Q: What surface does the binder cover on this target, an AraC family transcriptional regulator from Thermus (possibly just one domain of it)?

A: It covers several strands and their neighboring loops, a patch rich in aromatic residues and prolines with a few charged side chains. The design is a 78-residue minibinder that lays its second and third helices across this patch. Every structure here is computed rather than measured, and changes in binding reflect how a structure prediction model scores each variant's interface.

Q: Here is the target: MVPQDPPTPVSHSLGQPKGPAIEESPETFFARFRAYTVEAHLFPEPWGSPVLEAMVQGQILYAFDRGAPPAPTGVVPMLLHGVVRQAKPLEGEAFLKREGASYRLGGRAIPLGEGFYLLQAPVPVVVYAEVPLPEEAEVLLWPPLMLFRE

And the starting binder: NEEEIEEELLERLEEIIEEMKKDAKKSYAARAFLAFARQLRKYLKRLMKRGKGGFSKEDYKLVYALFEILEYYMEKSQ

The predicted pose of the binder on its target:
């Protein structure tokens, strides 16, 4: 088959053999990206749900807690992480909004290596993408958004 | 029957986990999702072990919200 111009952006593949971050412990992953944490207020979760509610820079976010129990409450440094499902060039201002069970984010995407980017949305998020992101990107993440902490 | 519903939720979750184990060998996204699915399984089993009256109304709301995440991923990853 002769290569042809694709009519649409390249879709994400579930076939990436591995990513180093998920094979690492949550502690090692947090340490690796510690420079990109944000100050977050974690609310109590007395039922043991794996998803926590956090307030980050005035926004309520829900994220899967990758840290070891028990989860802290109150103000902690927190790393936000997500896996890119779809990406396109950003049109307009940086933003973050909930979209169903996931989040859509827009911001400058700074490469961190190995498919990771710091996406400078209103709340910074380290994202993994199988394809290169544009310098200013709008991404839709696979749910759930993740958080890492001490 | 609430107990029957709880067992059906767990059965569906086990099916998802088994499918994701296959994909996790090939995909970063699937590995991340599998981590979530396994923690949800722990949570669900803990709720079920509380015995008679298992899930409160609030427990059901939370469990269904978490399953919405699972079903979204399963639907869109096809």
């Amino acid at each position: 088959m002769v290569p042809q111009d694709p009519p649409t952006p390249v879709s994400h593949s579930l076939g990436q053999p591995k990513g180093p971050a998920i094979e690492e412990s949550p502690e090692t992953f947090f340490a690796r990206f510690r420079a990109y944490t944000v100050e977050a207020h974690l609310f109590p979760e007395p039922w043991g749900s794996p998803v926590l509610e956090a307030m980050v820079q005035g926004q309520i976010l829900y994220a899967f807690d990758r840290g070891a129990p028990p989860a802290p409450t109150g103000v902690v440094p927190m790393l936000l992480h997500g896996v890119v499902r779809q990406a396109k060039p950003l049109e307009g201002e940086a933003f973050l909004k909930r979209e169903g069970a996931s989040y859509r984010l827009g911001g400058r995407a700074i490469p961190l290596g190995e498919g990771f980017y710091l996406l400078q949305a209103p709340v910074p998020v380290v994202v993994y993408a199988e394809v290169p992101l544009p310098e200013e990107a709008e991404v839709l993440l696979w749910p759930p958004l993740m958080l890492f902490r001490e | 029957n609430e107990e029957e519903i709880e067992e059906e939720l767990l059965e569906r979750l086990e099916e998802i986990i088994e499918e994701m184990k296959k994909d996790a060998k090939k995909s970063y996204a699937a590995r991340a999702f599998l981590a979530f699915a396994r923690q949800l399984r722990k949570y669900l089993k803990r709720l079920m072990k509380r015995g008679k009256g298992g899930f409160s109304k609030e427990d059901y709301k939370l469990v269904y919200a978490l399953f919405e995440i699972l079903e979204y991923y399963m639907e869109k990853s096809q």

Each mutant is compared with the incumbent, the best design so far, and edits are always to the binder. What happens with A29→L and Y72→L?

A: In helix 2, A29 grazes target V83 and W142. In helix 3, Y72 hydrogen-bonds to target R85 and rests on P143. The mutant scores about level with the starting design, which stays the incumbent. L29 meets V83 and W142 more fully, and L72 lies against R85, W142 and P143. Added nonpolar contact may offset the lost hydrogen bond.

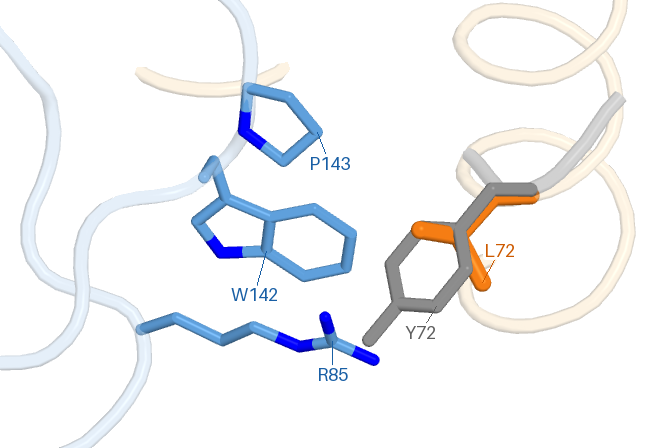
Y72→L beside target R85, W142 and P143, with the old binder laid onto the new pose, the old side chain gray, the new one orange and target residues blue. Each close-up shows one of several predicted models, with close polar atoms joined by dashes; some don't hold up in repeat predictions, and the text doesn't count them.

Q: What about K25→L, L40→I and R46→Y?

A: Loop residue K25 brushes target P17, L40 has no lasting target contact, and R46 skims target W47 and G48. Predicted affinity falls. L25 loses its contact, I40 reaches target F64, and Y46 stays as peripheral as the arginine. Two surface charges go for little new packing, though the contacts do not single out a cause.

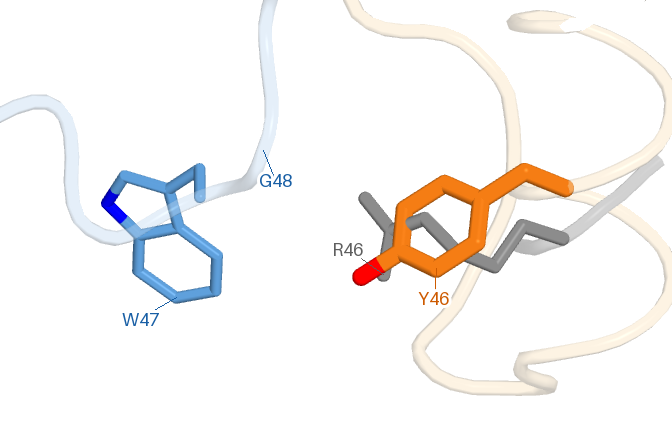
R46→Y near target W47 and G48.

Q: And R31→N, Y43→W and Y72→R?

A: R31 leans on target I22, Y43 covers the target's G48, S49 and P50 loop, and Y72 bonds to target R85. This mutant is far inferior by the score, and the binder shifts. N31 touches I22 and E23, W43 bonds to the G48 backbone but packs only against P50, and R72 has no steady partner. Target R85 may repel the arginine, and tryptophan may be too bulky for the loop.

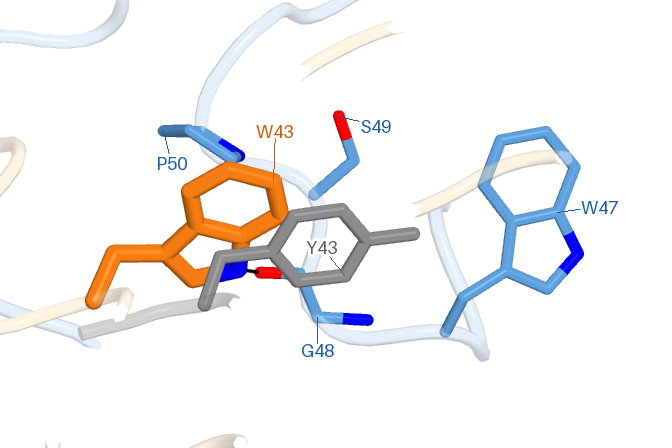
Y43→W at target W47, G48, S49 and P50.

Q: How do A32→P, K42→S and R46→K fare?

A: A32 sits against target M146, K42 holds no steady contact, and R46 is at the edge of target W47 and G48. The mutant scores far below the incumbent. P32 still meets M146, while S42 and K46 have no stable partners. Binder Y28 stops packing against target H81, and binder R31 trades I22 for E23. Proline lacks the backbone NH that a helix needs, so distortion of helix 2 is a plausible cause.

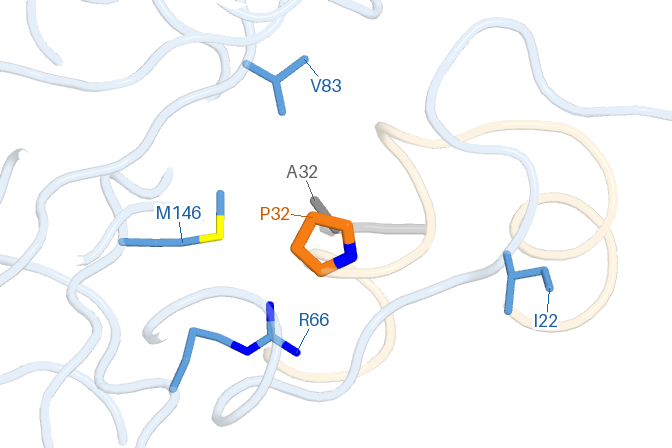
A32→P among target I22, R66, V83 and M146.

Q: What comes of K25→V, L40→W and Y73→H?

A: K25 lightly touches target P17, L40 makes no regular target contact, and Y73 lies on target W142. The result is expected to be a much weaker binder. The pose moves, V25 loses P17, and binder R31 loses I22. W40 reaches target F64 and H73 keeps W142. The large tryptophan may disturb the helices, or histidine may cover W142 less well.

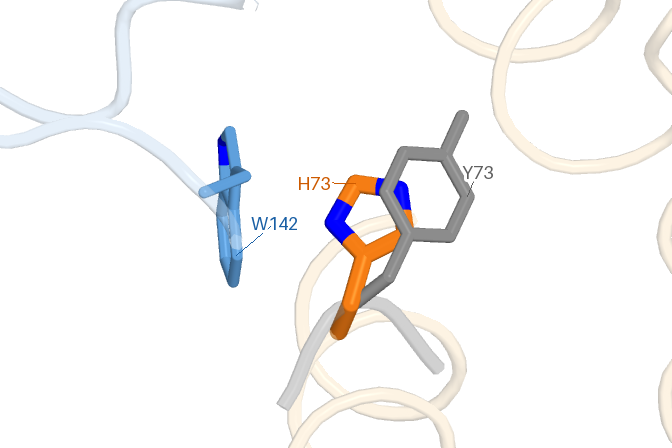
Y73→H against target W142, with the old binder laid onto the new pose.

Q: What do K26→R, Y28→K and A29→G do?

A: K26 has no consistent target partner, and A29 is just within reach of target V83 and W142. Y28 nestles among target A21, I22, H81, V83, F116 and Y128, hydrogen-bonding to H81. The mutant underperforms badly in silico. It cannot be placed reliably, so its contacts are unknown. Lysine probably suits this largely nonpolar pocket poorly, and glycine may loosen the helix.

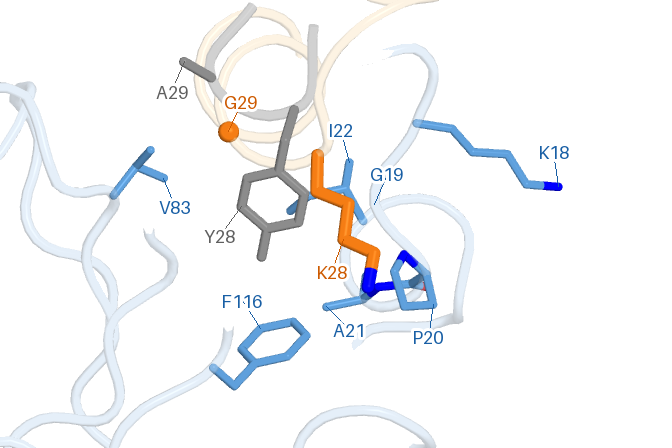
Y28→K and A29→G near target P20, A21, I22, V83 and F116, with the mutant laid onto the earlier design's pose.

Q: Suppose Y28→K is paired with K76→R?

A: Y28 fills that pocket, while K76 rests against target W142 and the like-charged R85. Predicted affinity drops steeply, again without a trustworthy placement. The edit at 76 keeps the charge, so suspicion falls on the one these two mutants share, the loss of the ring at 28.

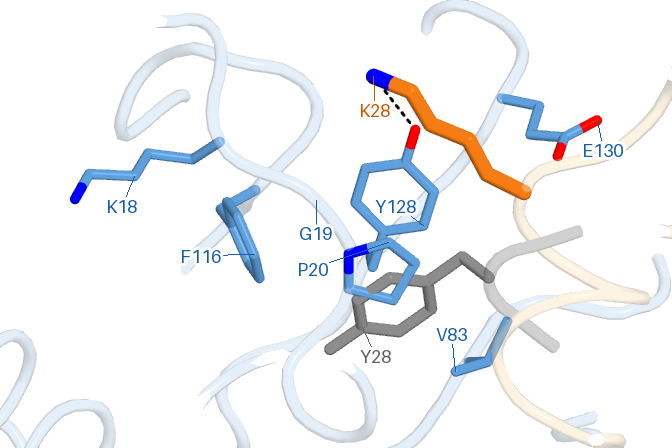
Y28→K near target P20, V83, F116 and Y128.

Q: And K25→N with Y28→F?

A: K25 is on the fringe of target P17, and Y28 offers both a ring and a hydrogen bond to target H81. This pair scores far below the incumbent, and its position on the target is uncertain. Phenylalanine lacks only the hydroxyl, which suggests that the H81 bond matters. However, every mutant that replaces K25 also loses ground, so asparagine may share the blame.

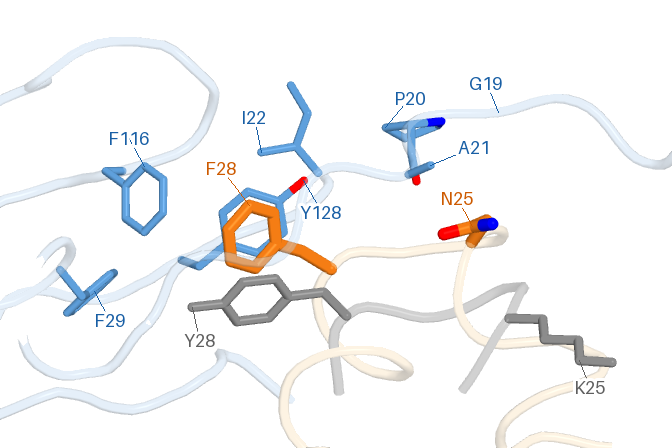
Y28→F and K25→N near target P20, A21, I22, F116 and Y128.

Q: What is predicted for A29→R and F36→Y?

A: A29 has marginal contact with target V83 and W142, and F36 sits against target F64 and P144. The mutant is inferior by the score. R29 presses on V83 and W142, and Y36 keeps both of its partners, so no lost contact explains the result. Putting a charge and a hydroxyl against nonpolar surfaces may carry a cost in shed water.

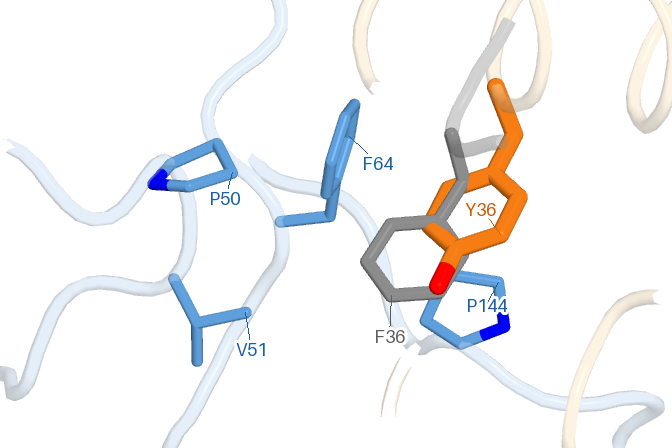
F36→Y among target P50, V51, F64 and P144.

Q: How about K26→Q, Q39→L and S77→T?

A: K26 has no steady target contact, Q39 lies against target F64, and S77, in the binder's tail, grazes target W142. A much weaker binder is expected. Q26 and T77 find no lasting partners, L39 touches F64 and R66, and binder Y43 loses target G48. Leucine may crowd this spot, although such small contact changes do not readily explain so large a drop.

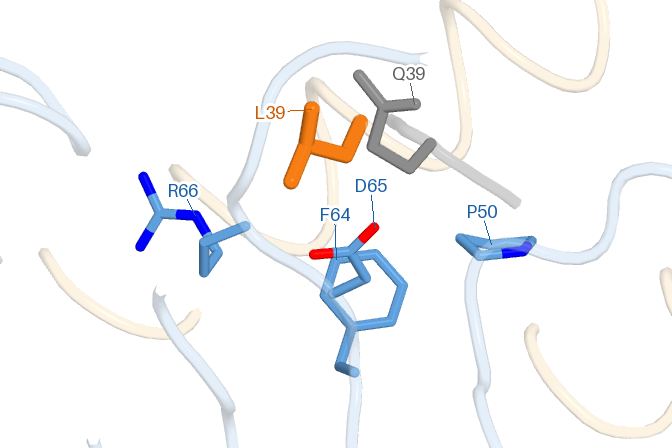
Q39→L near target P50, F64, D65 and R66.

Q: What happens with K26→V, I69→L and S77→V?

A: I69 rests on target P143 and P144, K26 is unengaged, and S77 only skims target W142. Predicted affinity falls sharply. Neither valine holds a target contact, L69 exchanges P144 for W142, and binder R31 gains a bond to the target P20 backbone. Isoleucine's shape may fit the two prolines better, but positions 26 and 77 change in the previous mutant too and could be responsible.

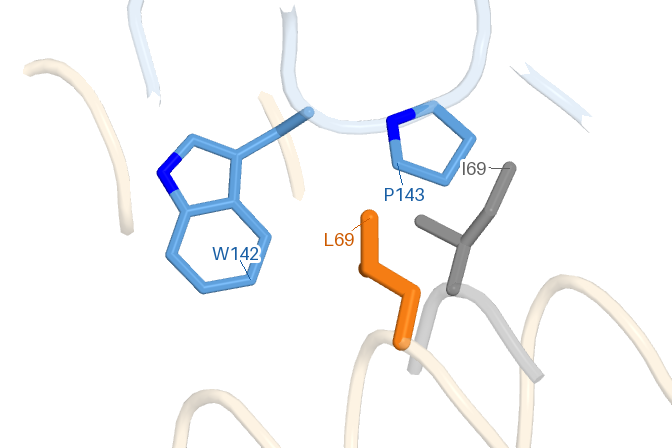
I69→L beside target W142 and P143, with the old binder laid onto the new pose.

Q: And A32→Q, Y43→F and L66→Y?

A: A32 touches target M146, Y43 spans target G48 to P50, and L66 lies on target P50 and V51. The mutant outperforms the starting design in silico and becomes the incumbent, carrying all three edits forward. Q32 keeps M146, adds V83 and hydrogen-bonds to target R66. F43 holds the same loop, and binder Y66 adds packing and a hydrogen bond at target S49. Elsewhere, binder I69 gains A101 and R31 moves from I22 to E23. Adding polar bonds while keeping the packing probably helps, though no edit is tested alone.

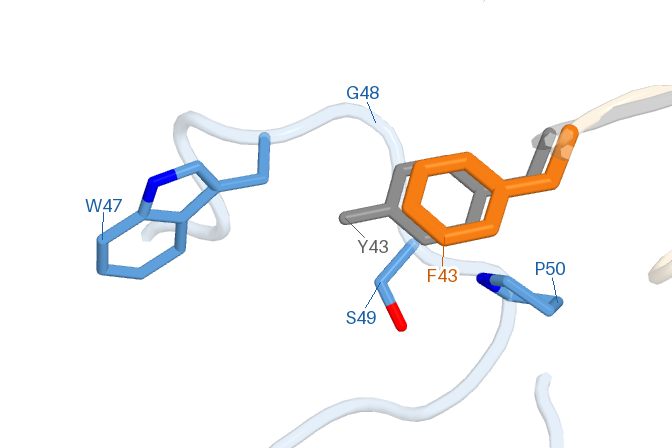
Y43→F at target W47, G48, S49 and P50.

Q: From there, what do A35→G and Q39→M do?

A: A35 sits on target F64, and Q39 now touches both P50 and F64. The mutant is far inferior by the score. G35 leaves F64, M39 meets F64 and R66, and the binder shifts. Binder R38 forms a salt bridge with target E23, among other gains, but Q32 loses M146 and Y66 loses its S49 bond. Glycine removes a methyl group and favors helices less, which may unseat helix 2, and methionine may add crowding.

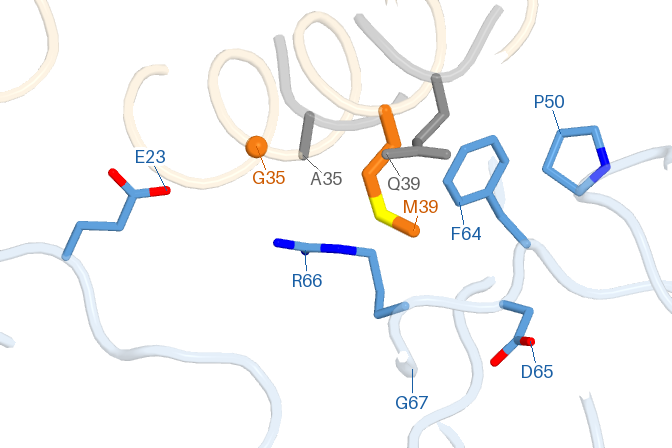
Q39→M and A35→G near target E23, P50, F64 and R66.

Q: What about R31→Q and F36→H?

A: R31 bonds to the target P20 backbone and lies along E23, while F36 contacts target F64 and P144. This mutant underperforms the incumbent by a wide margin in silico. In a shifted pose, Q31 touches only I22, and H36 keeps its partners and adds M146. Binder A35 comes off F64, Q32 comes off V83, and Y66 loses its S49 bond. A polar ring probably suits this nonpolar site poorly, and glutamine may be too short for P20.

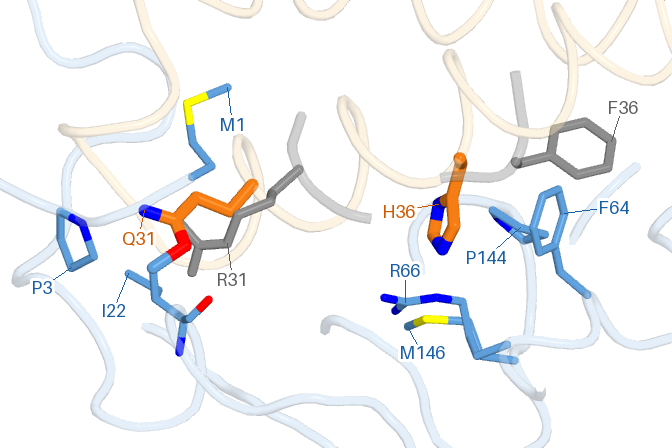
F36→H and R31→Q near target I22, F64, P144 and M146.

Q: How do Q39→A and D59→Q fare?

A: Q39 lies against target P50 and F64, and D59, in helix 3, hardly reaches target W47. Predicted affinity rises, and the mutant becomes the incumbent with both edits. A39 keeps both contacts, while Q59 settles against W47. A small, helix-friendly residue at 39 may let the binder sit closer, consistent with the poorer leucine and methionine mutants. A longer, neutral side chain at 59 may suit the tryptophan, so either edit could supply the gain.

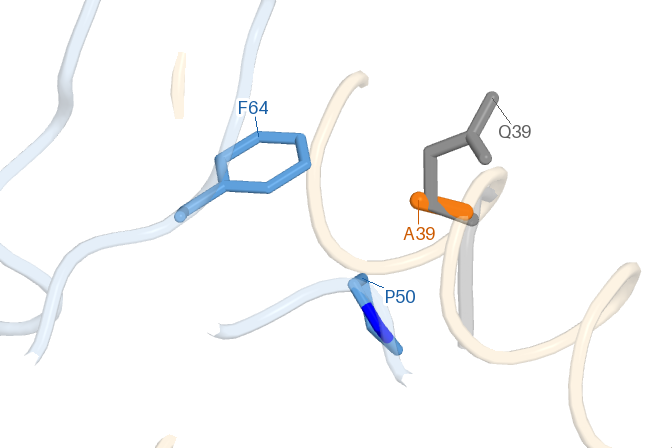
Q39→A against target P50 and F64.

Q: And F36→E, F43→L and Q59→M?

A: F36 contacts target V51, F64 and P144, F43 covers target W47 through P50, and Q59 rests on W47. The mutant scores far below the incumbent. The pose changes, with E36 exchanging V51 for M146, L43 keeping only G48, and M59 moving to S49. Binder R46 also loses a bond to the G48 backbone. A charge in a nonpolar site and thinner coverage of the loop are both likely costs.

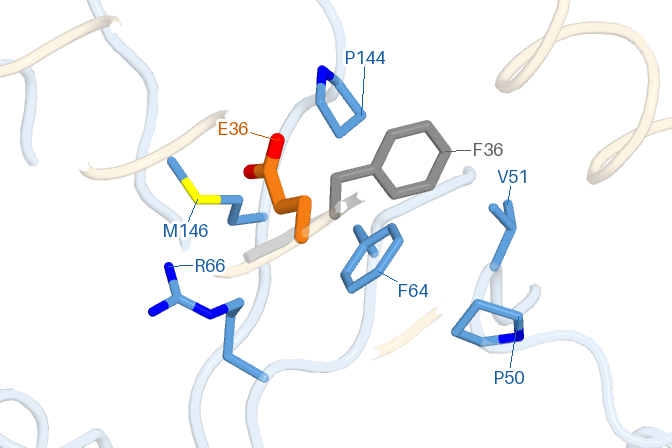
F36→E among target V51, F64, P144 and M146.

Q: What comes of A29→L, L44→H and K76→E?

A: A29 brushes target V83 and W142, L44 has no stable target contact, and K76 lies on target W142 beside the positive R85. Predicted affinity is essentially unchanged, and the incumbent stays. E76 forms a salt bridge with R85, L29 fills in against V83 and W142, and H44 remains unengaged. Binder Q32 loses V83 and Y73 loses W142, which may cancel the gains.

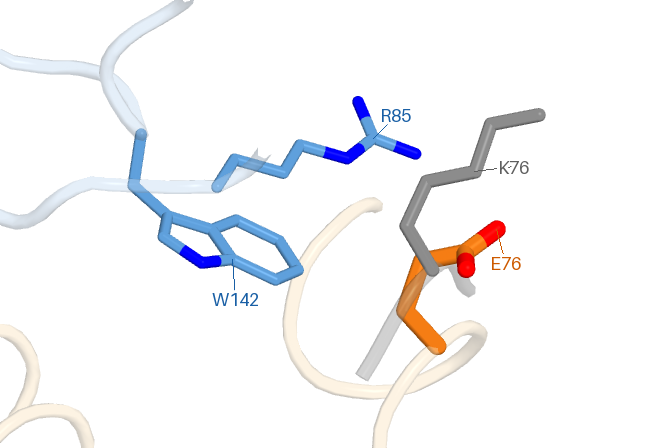
K76→E beside target R85 and W142.

Q: And Y72→L with K76→E?

A: Y72 bonds to target R85 and touches W142 and P143, while K76 sits against R85 and W142. The mutant is on a par with the incumbent by the score and is not carried forward. L72 lies against all three target residues without the hydrogen bond, and E76 again pairs with R85. The salt bridge may simply replace that bond, or be too exposed to water to add much.

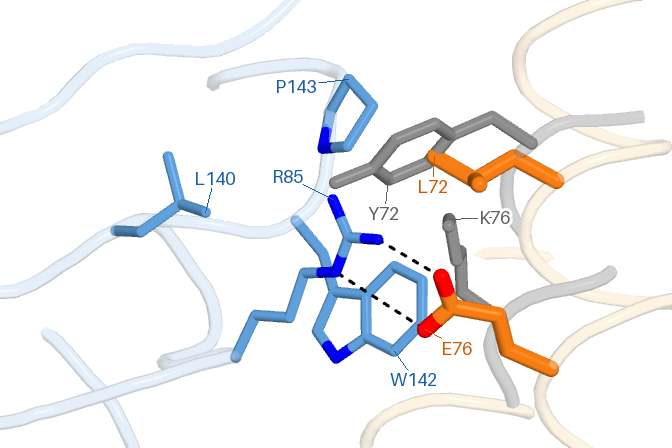
Y72→L and K76→E near target R85, L140, W142 and P143.

Q: Which design is best overall?

A: It is the one carrying A32→Q, Q39→A, Y43→F, D59→Q and L66→Y. It scores far above the start, and its predicted interface is confident.

Its sequence is: NEEEIEEELLERLEEIIEEMKKDAKKSYAARQFLAFARALRKFLKRLMKRGKGGFSKEQYKLVYAYFEILEYYMEKSQ

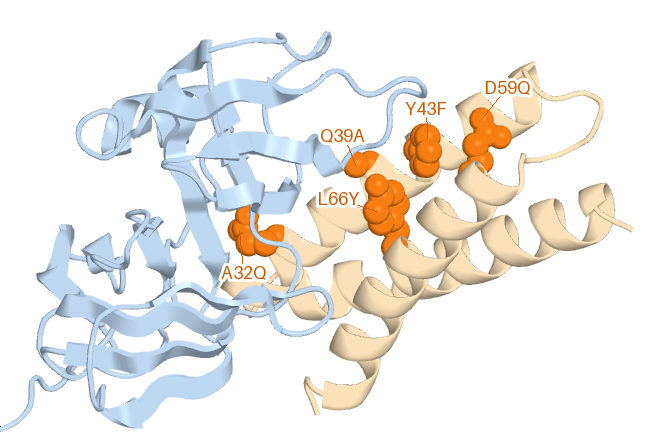
The whole final complex, with the target pale blue, the binder pale orange and side chains that differ from the start as orange spheres.

Q: So what does this target want from a binder?

A: Most edits come in groups, so each preference is an inference. On helix 2, the predictions favor tyrosine at 28 for the pocket around target H81, arginine at 31 for the P20 backbone, and glutamine at 32 for R66. Around target F64, they favor phenylalanine at 36 flanked by alanines at 35 and 39. For the target's W47 to V51 stretch, they favor phenylalanine at 43, glutamine at 59 and tyrosine at 66. Binder I69 and Y73 cover the target's W142 to P144 loop.

There appears to be latitude for leucine at 29 or 72 and glutamate at 76, with no predicted gain. The predictions argue against replacing Y28, putting polar or charged groups at 36, placing leucine or methionine at 39, setting arginine at 72 beside target R85, and introducing proline or glycine into helix 2.